The target is a DUF4440 domain-containing protein from Marispirochaeta, and the sequence here may be a single domain of it. The site combines its N-terminal tail, a nearby strand and a few loop residues. The binder is an antibody Fv with a heavy chain (HC) and a light chain (LC). All structures and outcomes here are computed, not measured.

Target sequence: MTDTNGISKKELIAREELLLNKGIRNDREQINRIVEENCIEIDEHGRKAYSSKAGLEKLDGVFYISDTASEMIMLSEDTALLLYEAVKTKNNSRTKANCSSIWKSTNGEWKVIFHQRTNLRE

Starting design: VH: EVQLQQSGPELVKPGASVKMSCKASGYTSENYYMHWVKQKPGQGLEWIGFISSHGRFSKYNEKFKGKATLTSDKSSSTAYMELSSLTSKDSAVYYCARVELGRNAKQYWGQGTTLTVSS VL: DVLMTQTPLSLPVSLGDQASISCRSSQSLVNSNGNNLLEWYLQKPGQSPKLLIYKASNRYSGVPDRFSGSGSGTDFTLKISRVEAEDLGVYYCFQRLTTPRTFGGGTKLEIK

Numbering is sequential along each chain and follows no antibody scheme. In the starting model, target Met1 tucks between the two antibody chains, and the second HC binding loop, CDR-H2, lies along target Ile73 to Glu77. Each trial edits the working design, meaning the best one so far.

## Trial 1: HC H35I

Is HC H35I an improvement or a regression in predicted binding?

Result: A large regression. HC His35, in CDR-H1, rests against target Met1, and with isoleucine there the complex has no reliable predicted arrangement. A hydrophobic residue might seem a natural neighbour for methionine, but a branched side chain may fit poorly where a flat, polar ring sat. Histidine stays.

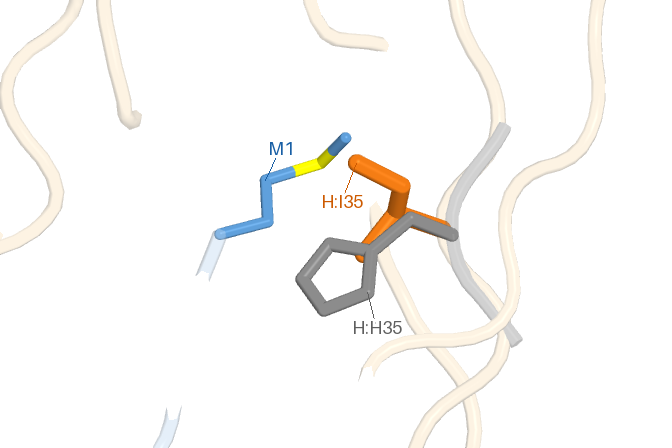
HC H35I laid onto the earlier design's pose near target Met1, with the old side chain gray, the new one orange and the target blue. Dashes in these pictures mark polar contacts in a single prediction; a bond that most other predictions lack is treated as absent in the text.

## Trial 2: HC K59Y

Is there any binding benefit from HC K59Y?

Result: None; it is a predicted liability. HC Lys59, in CDR-H2, forms a salt bridge with target Glu77, while the tyrosine variant cannot be placed on the target with confidence. Removing a positive charge beside glutamate could be the cost, as could making room for a ring. The edit is dropped.

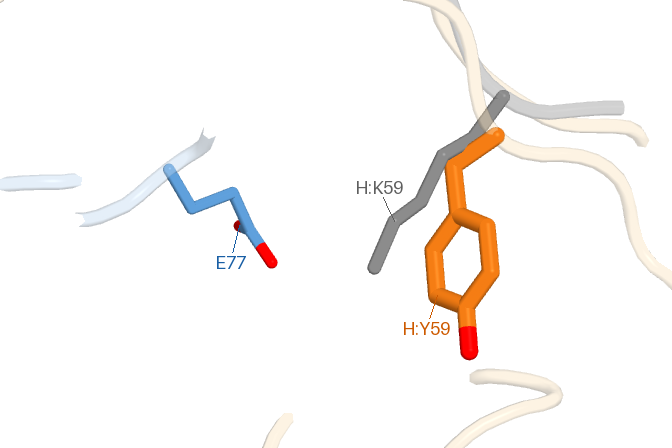
HC K59Y beside target Glu77.

## Trial 3: HC R56Y

How would binding shift if the binder took on HC R56Y?

Result: It is predicted to strengthen. Both arginine and tyrosine at this CDR-H2 position lean on target Ile73. That partner is hydrophobic and offers nothing to a charge, so an aromatic face is plausibly the better match. HC R56Y joins the working design.

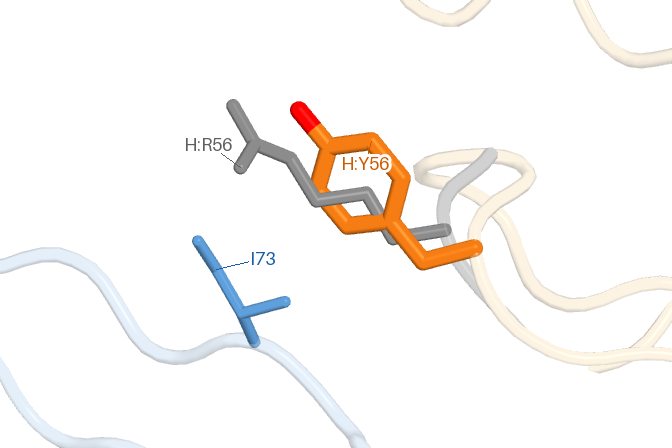
HC R56Y beside target Ile73.

## Trial 4: LC F94W

How does LC F94W alter the way the binder recognises the target?

Result: Predicted recognition is about as good as before. LC Phe94, in CDR-L3, lines the pocket around target Met1, whereas tryptophan makes no consistent target contact. The pose shifts, and Met1 loses touch with HC His35, Val37 and Val99. A new backbone hydrogen bond between HC Gly102 and target Asn5 may partly compensate. The working design keeps phenylalanine.

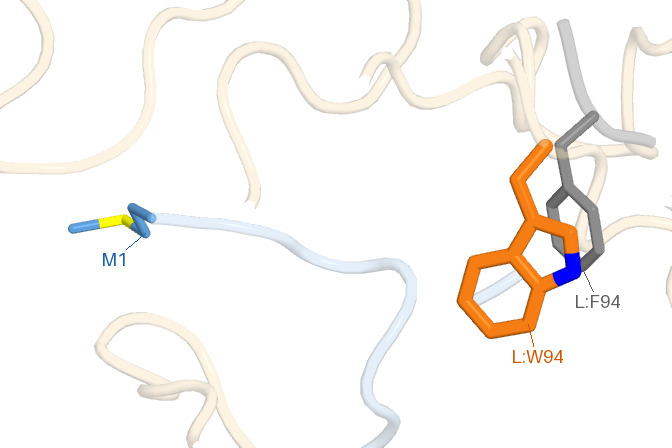
LC F94W with target Met1.

## Trial 5: HC N31H and LC R101Y

Should a variant with HC N31H and LC R101Y bind worse than the working design?

Result: Yes, far worse by prediction. HC Asn31 touches target Met72 and hydrogen-bonds to its backbone, and LC Arg101 forms a salt bridge with target Glu77. With both replaced by rings, no dependable binding mode emerges. Either polar contact could matter, but the paired edits cannot be judged separately. Neither is kept.

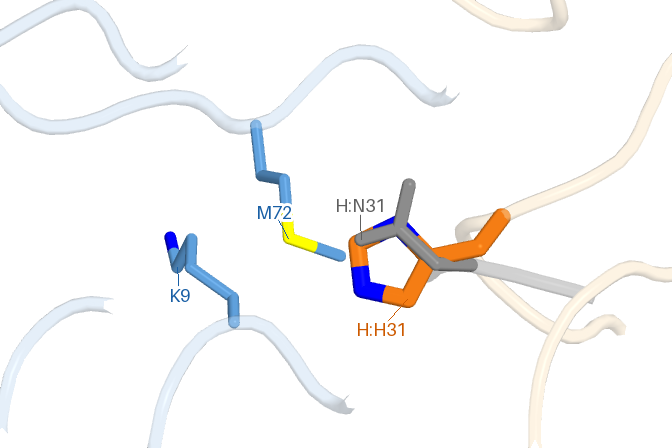
HC N31H with target Lys9 and Met72.

## Trial 6: HC F50H

Should HC F50H go into an affinity-maturation round?

Result: No; it is predicted to undermine binding severely. HC Phe50, in CDR-H2, sits against target Glu77, and the histidine variant finds no convincing pose. Although histidine can pair with an acid, this spot may depend on the broader, nonpolar surface of phenylalanine, which stays.

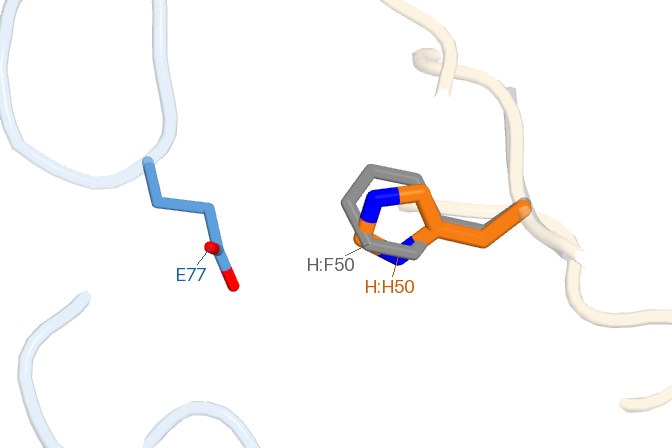
HC F50H laid onto the earlier design's pose beside target Glu77.

## Trial 7: HC G102L

Does HC G102L improve on the working design or set it back?

Result: It is a large setback for predicted binding. HC Gly102, in CDR-H3, only brushes target Asp3, Gly6, Ile7, Ser8 and Glu11. With leucine, the placement of the antibody becomes uncertain. Glycine may be what lets this loop bend and pass close to the target's tail, so light contact need not mean spare room. The edit is dropped.

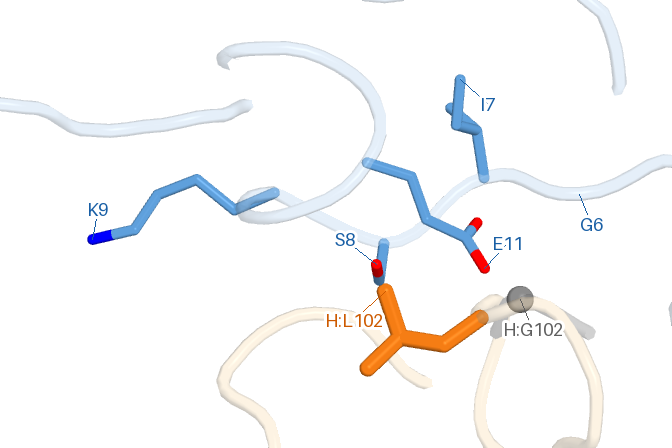
HC G102L laid onto the earlier design's pose near target Gly6, Ile7, Ser8, Lys9 and Glu11.

## Trial 8: LC R96N

Does LC R96N bring any binding benefit?

Result: Yes, a predicted benefit. In the working design, LC Arg96 of CDR-L3 touches target Thr2, hydrogen-bonds to its backbone and forms a salt bridge with target Asp3. Asparagine keeps only the hydrogen bond.

Around it, the HC Gly102 backbone gains a hydrogen bond to target Asp3, and HC Gln107 gains one to the backbone of target Met1. Target Thr4 trades its contacts with LC Tyr54 and Lys55 for one with LC Leu37. The shorter side chain may let the tail settle in a way that outweighs the lost salt bridge. The edit is carried forward.

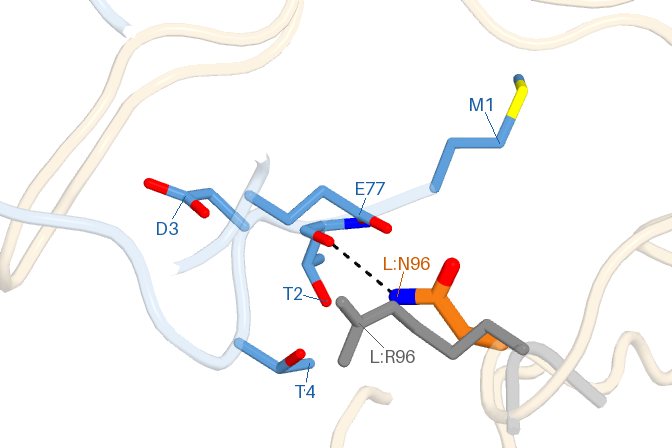
LC R96N with target Met1, Thr2, Asp3, Thr4 and Glu77.

## Trial 9: HC G102F

Which way would binding move with HC G102F?

Result: It is expected to weaken. Phenylalanine reaches target Ser8, but the backbone hydrogen bond that glycine made to target Asp3 disappears, as does the one from neighbouring HC Arg103 to target Glu11. Together with the leucine trial, this suggests that bulk here disturbs the path of the loop. Glycine stays.

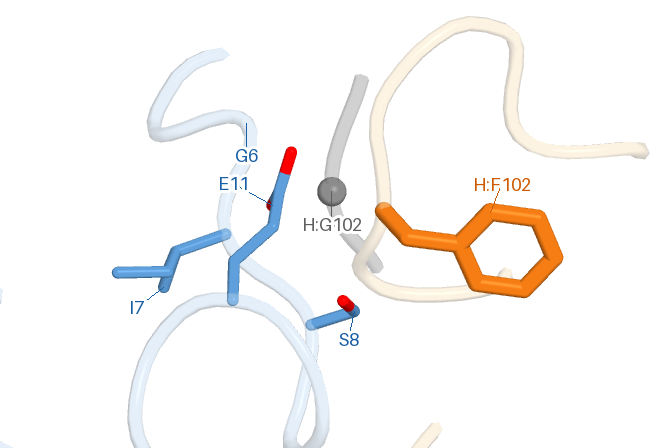
HC G102F near target Gly6, Ile7, Ser8 and Glu11.

## Trial 10: HC R103S

What does HC R103S do to recognition of the target?

Result: Modelled recognition is essentially unchanged. HC Arg103, in CDR-H3, hydrogen-bonds to target Glu11 through its backbone. Serine preserves that bond and adds one from its side chain, with no clear gain. A backbone contact needs no particular side chain, which may explain the tolerance. The edit is not adopted.

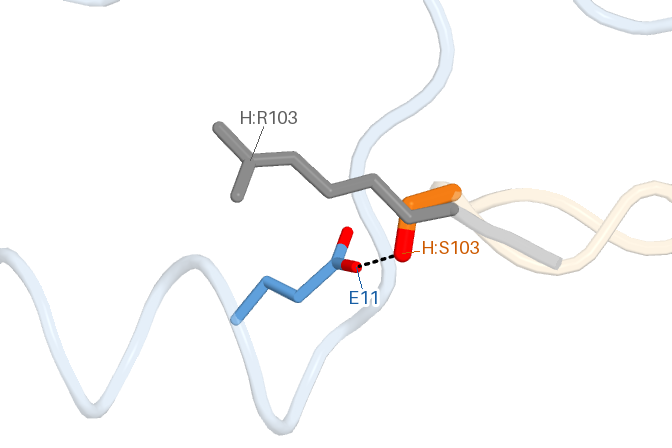
HC R103S beside target Glu11.

## Trial 11: LC Y54T

Should the LC Y54T variant bind worse than the working design?

Result: No, it is predicted to bind about equally well. This framework position touches target Thr2 as either tyrosine or threonine, so the large ring appears dispensable. The hydrogen bond from HC Gly102 to target Asp3 is lost without an evident penalty. The working design keeps tyrosine.

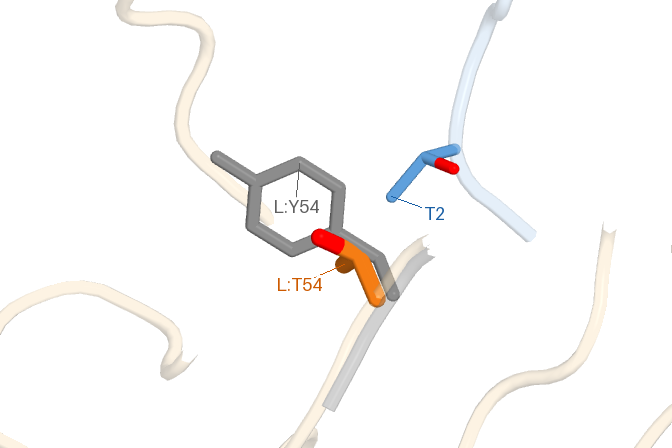
LC Y54T beside target Thr2.

## Trial 12: HC F57W

Does HC F57W belong in an affinity-maturation round?

Result: No; it lowers predicted binding. In CDR-H2, tryptophan covers the same target residues as phenylalanine: Leu75, Ser76 and Glu77. Elsewhere, hydrogen bonds are lost between HC Gly102 and target Asp3, and between LC Asn33 and the backbone of target Gly108. The larger ring may nudge the target away from other partners. The edit is dropped.

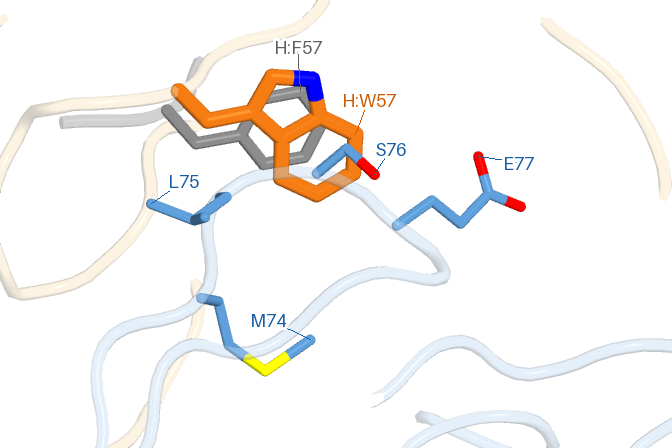
HC F57W with target Met74, Leu75, Ser76 and Glu77.

## Trial 13: HC F57Y and HC L101I

Are HC F57Y and HC L101I together an improvement or a regression?

Result: Neither; predicted binding is on par. HC Tyr57 still lies along target Leu75 to Glu77. In CDR-H3, HC Ile101 keeps leucine's contact with target Met74 but gives up target Asp3.

HC Tyr33 now meets target Asp3, HC Ala105 meets target Thr2, and LC Lys55 replaces LC Leu37 against target Thr4. The HC Lys59 salt bridge to target Glu77 and the HC Arg103 bond to target Glu11 both go. Gains and losses seem to cancel, and the working design stays as it is.

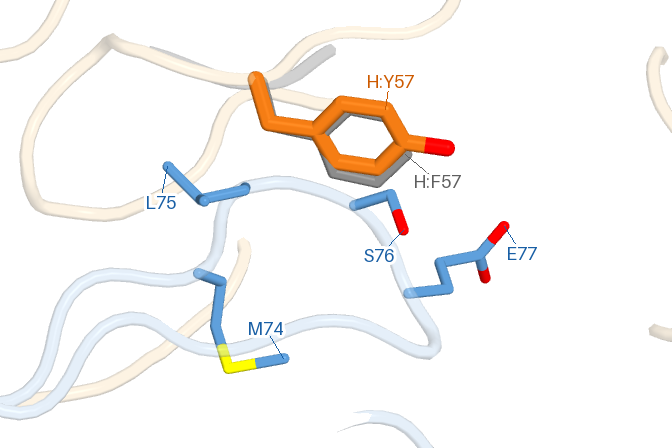
HC F57Y with target Met74, Leu75, Ser76 and Glu77.

## Trial 14: HC F50W and LC N96S

Is there a binding benefit from combining HC F50W with LC N96S?

Result: None; the pair is a predicted liability. HC Trp50 maintains the contact with target Glu77, but LC Ser96 merely grazes target Thr2, where asparagine made a hydrogen bond. Hydrogen bonds also vanish from HC His54, Gly102 and Gln107 to target Glu71, Asp3 and Met1, respectively.

New contacts from HC Tyr33, HC Phe57 and LC Asn33 to target Asp3, Met74 and Asn5 apparently do not make up the difference. Serine may be too short or tryptophan too large, and this trial cannot say which. Neither edit is kept.

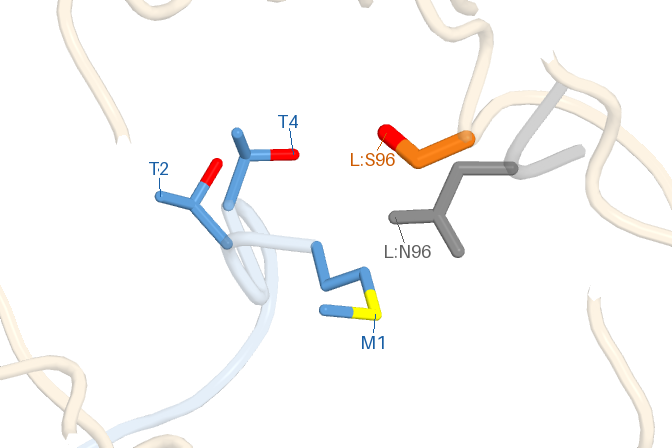
LC N96S with target Met1, Thr2 and Thr4.

## Trial 15: HC F57L and HC L101I

How would binding shift with HC F57L and HC L101I?

Result: It is predicted to strengthen. HC Leu57 retains the contacts with target Leu75 to Glu77, and HC Ile101 again keeps target Met74 while leaving Asp3. HC His54 gains a hydrogen bond to the backbone of target Met72, LC Asn33 gains one to target Asn5, and LC Lys55 meets target Thr4. Bonds from HC Arg103 to target Glu11 and from LC Ser32 to target Asn107 are lost.

Trial 13 also carried HC L101I, so in that setting leucine outperforms tyrosine at HC position 57, perhaps because a smaller side chain lets CDR-H2 sit more snugly on the strand. What isoleucine contributes alone is unknown. Both edits enter the working design.

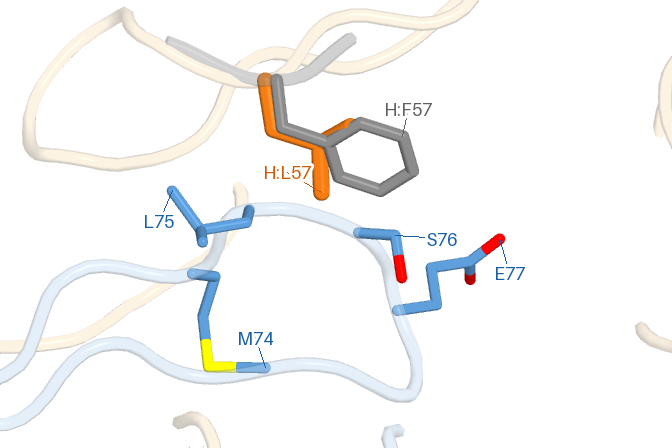
HC F57L with target Met74, Leu75, Ser76 and Glu77.

## Trial 16: HC Y56I

How does HC Y56I affect recognition of the target?

Result: Predicted recognition is about the same. HC Tyr56 rests on target Ile73, while isoleucine only skims Ile73 and Met74, and the HC His54 bond to target Met72 is lost. The contacts do not explain why this costs nothing apparent, though both residues offer an uncharged, largely nonpolar surface. Tyrosine stays.

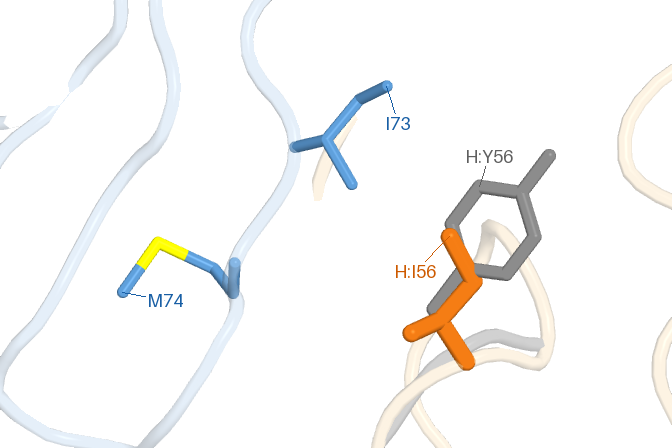
HC Y56I with target Ile73 and Met74.

## What the predictions favor

The best design overall comes from trial 15 and carries HC R56Y, HC F57L, HC L101I and LC R96N. It is predicted to bind far better than the starting design, and its interface is modelled with confidence.

Final design: VH: EVQLQQSGPELVKPGASVKMSCKASGYTSENYYMHWVKQKPGQGLEWIGFISSHGYLSKYNEKFKGKATLTSDKSSSTAYMELSSLTSKDSAVYYCARVEIGRNAKQYWGQGTTLTVSS VL: DVLMTQTPLSLPVSLGDQASISCRSSQSLVNSNGNNLLEWYLQKPGQSPKLLIYKASNRYSGVPDRFSGSGSGTDFTLKISRVEAEDLGVYYCFQNLTTPRTFGGGTKLEIK

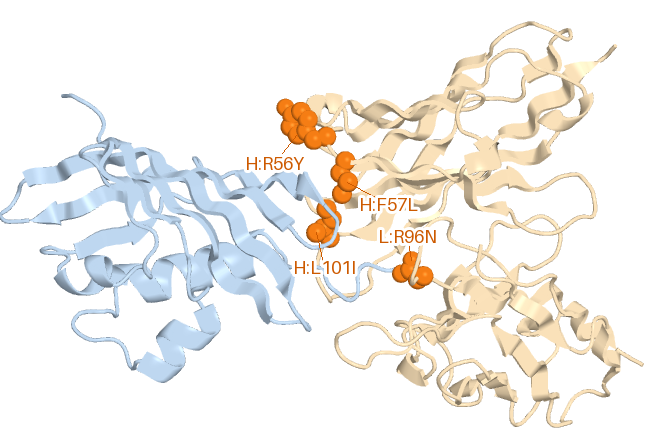
The whole final complex, with the target pale blue, the binder pale orange and side chains that differ from the start as orange spheres.

The predictions favor a binder that cradles the target's N-terminus. HC His35, Val37, Val99 and Trp109 and LC Phe94 surround target Met1, while LC Glu39, Tyr41 and Asn96 and HC Gln107 hydrogen-bond to the backbone of the tail. A compact amide does better than arginine at LC position 96, and glycine is preferred at HC position 102, where CDR-H3 passes the tail.

Along the target's strand, they favor uncharged, mostly hydrophobic side chains: tyrosine or isoleucine at HC position 56 by target Ile73, and HC Leu57 by target Leu75, paired with HC Ile101 by target Met74. HC His54 adds hydrogen bonds to target Glu71 and Met72. Charge has its place where HC Glu30 meets target Lys9 and where LC Arg101 meets target Glu77, which also rests on HC Phe50. HC Lys59 is preferred to tyrosine, although its salt bridge is absent from the final model.

The predictions argue against isoleucine at HC position 35, histidine at HC position 50, tryptophan at HC position 57, bulky residues at HC position 102, and the pairs HC N31H with LC R101Y and HC F50W with LC N96S. On this target, they reward side chains that fit the tail and strand more than ones that simply add bulk.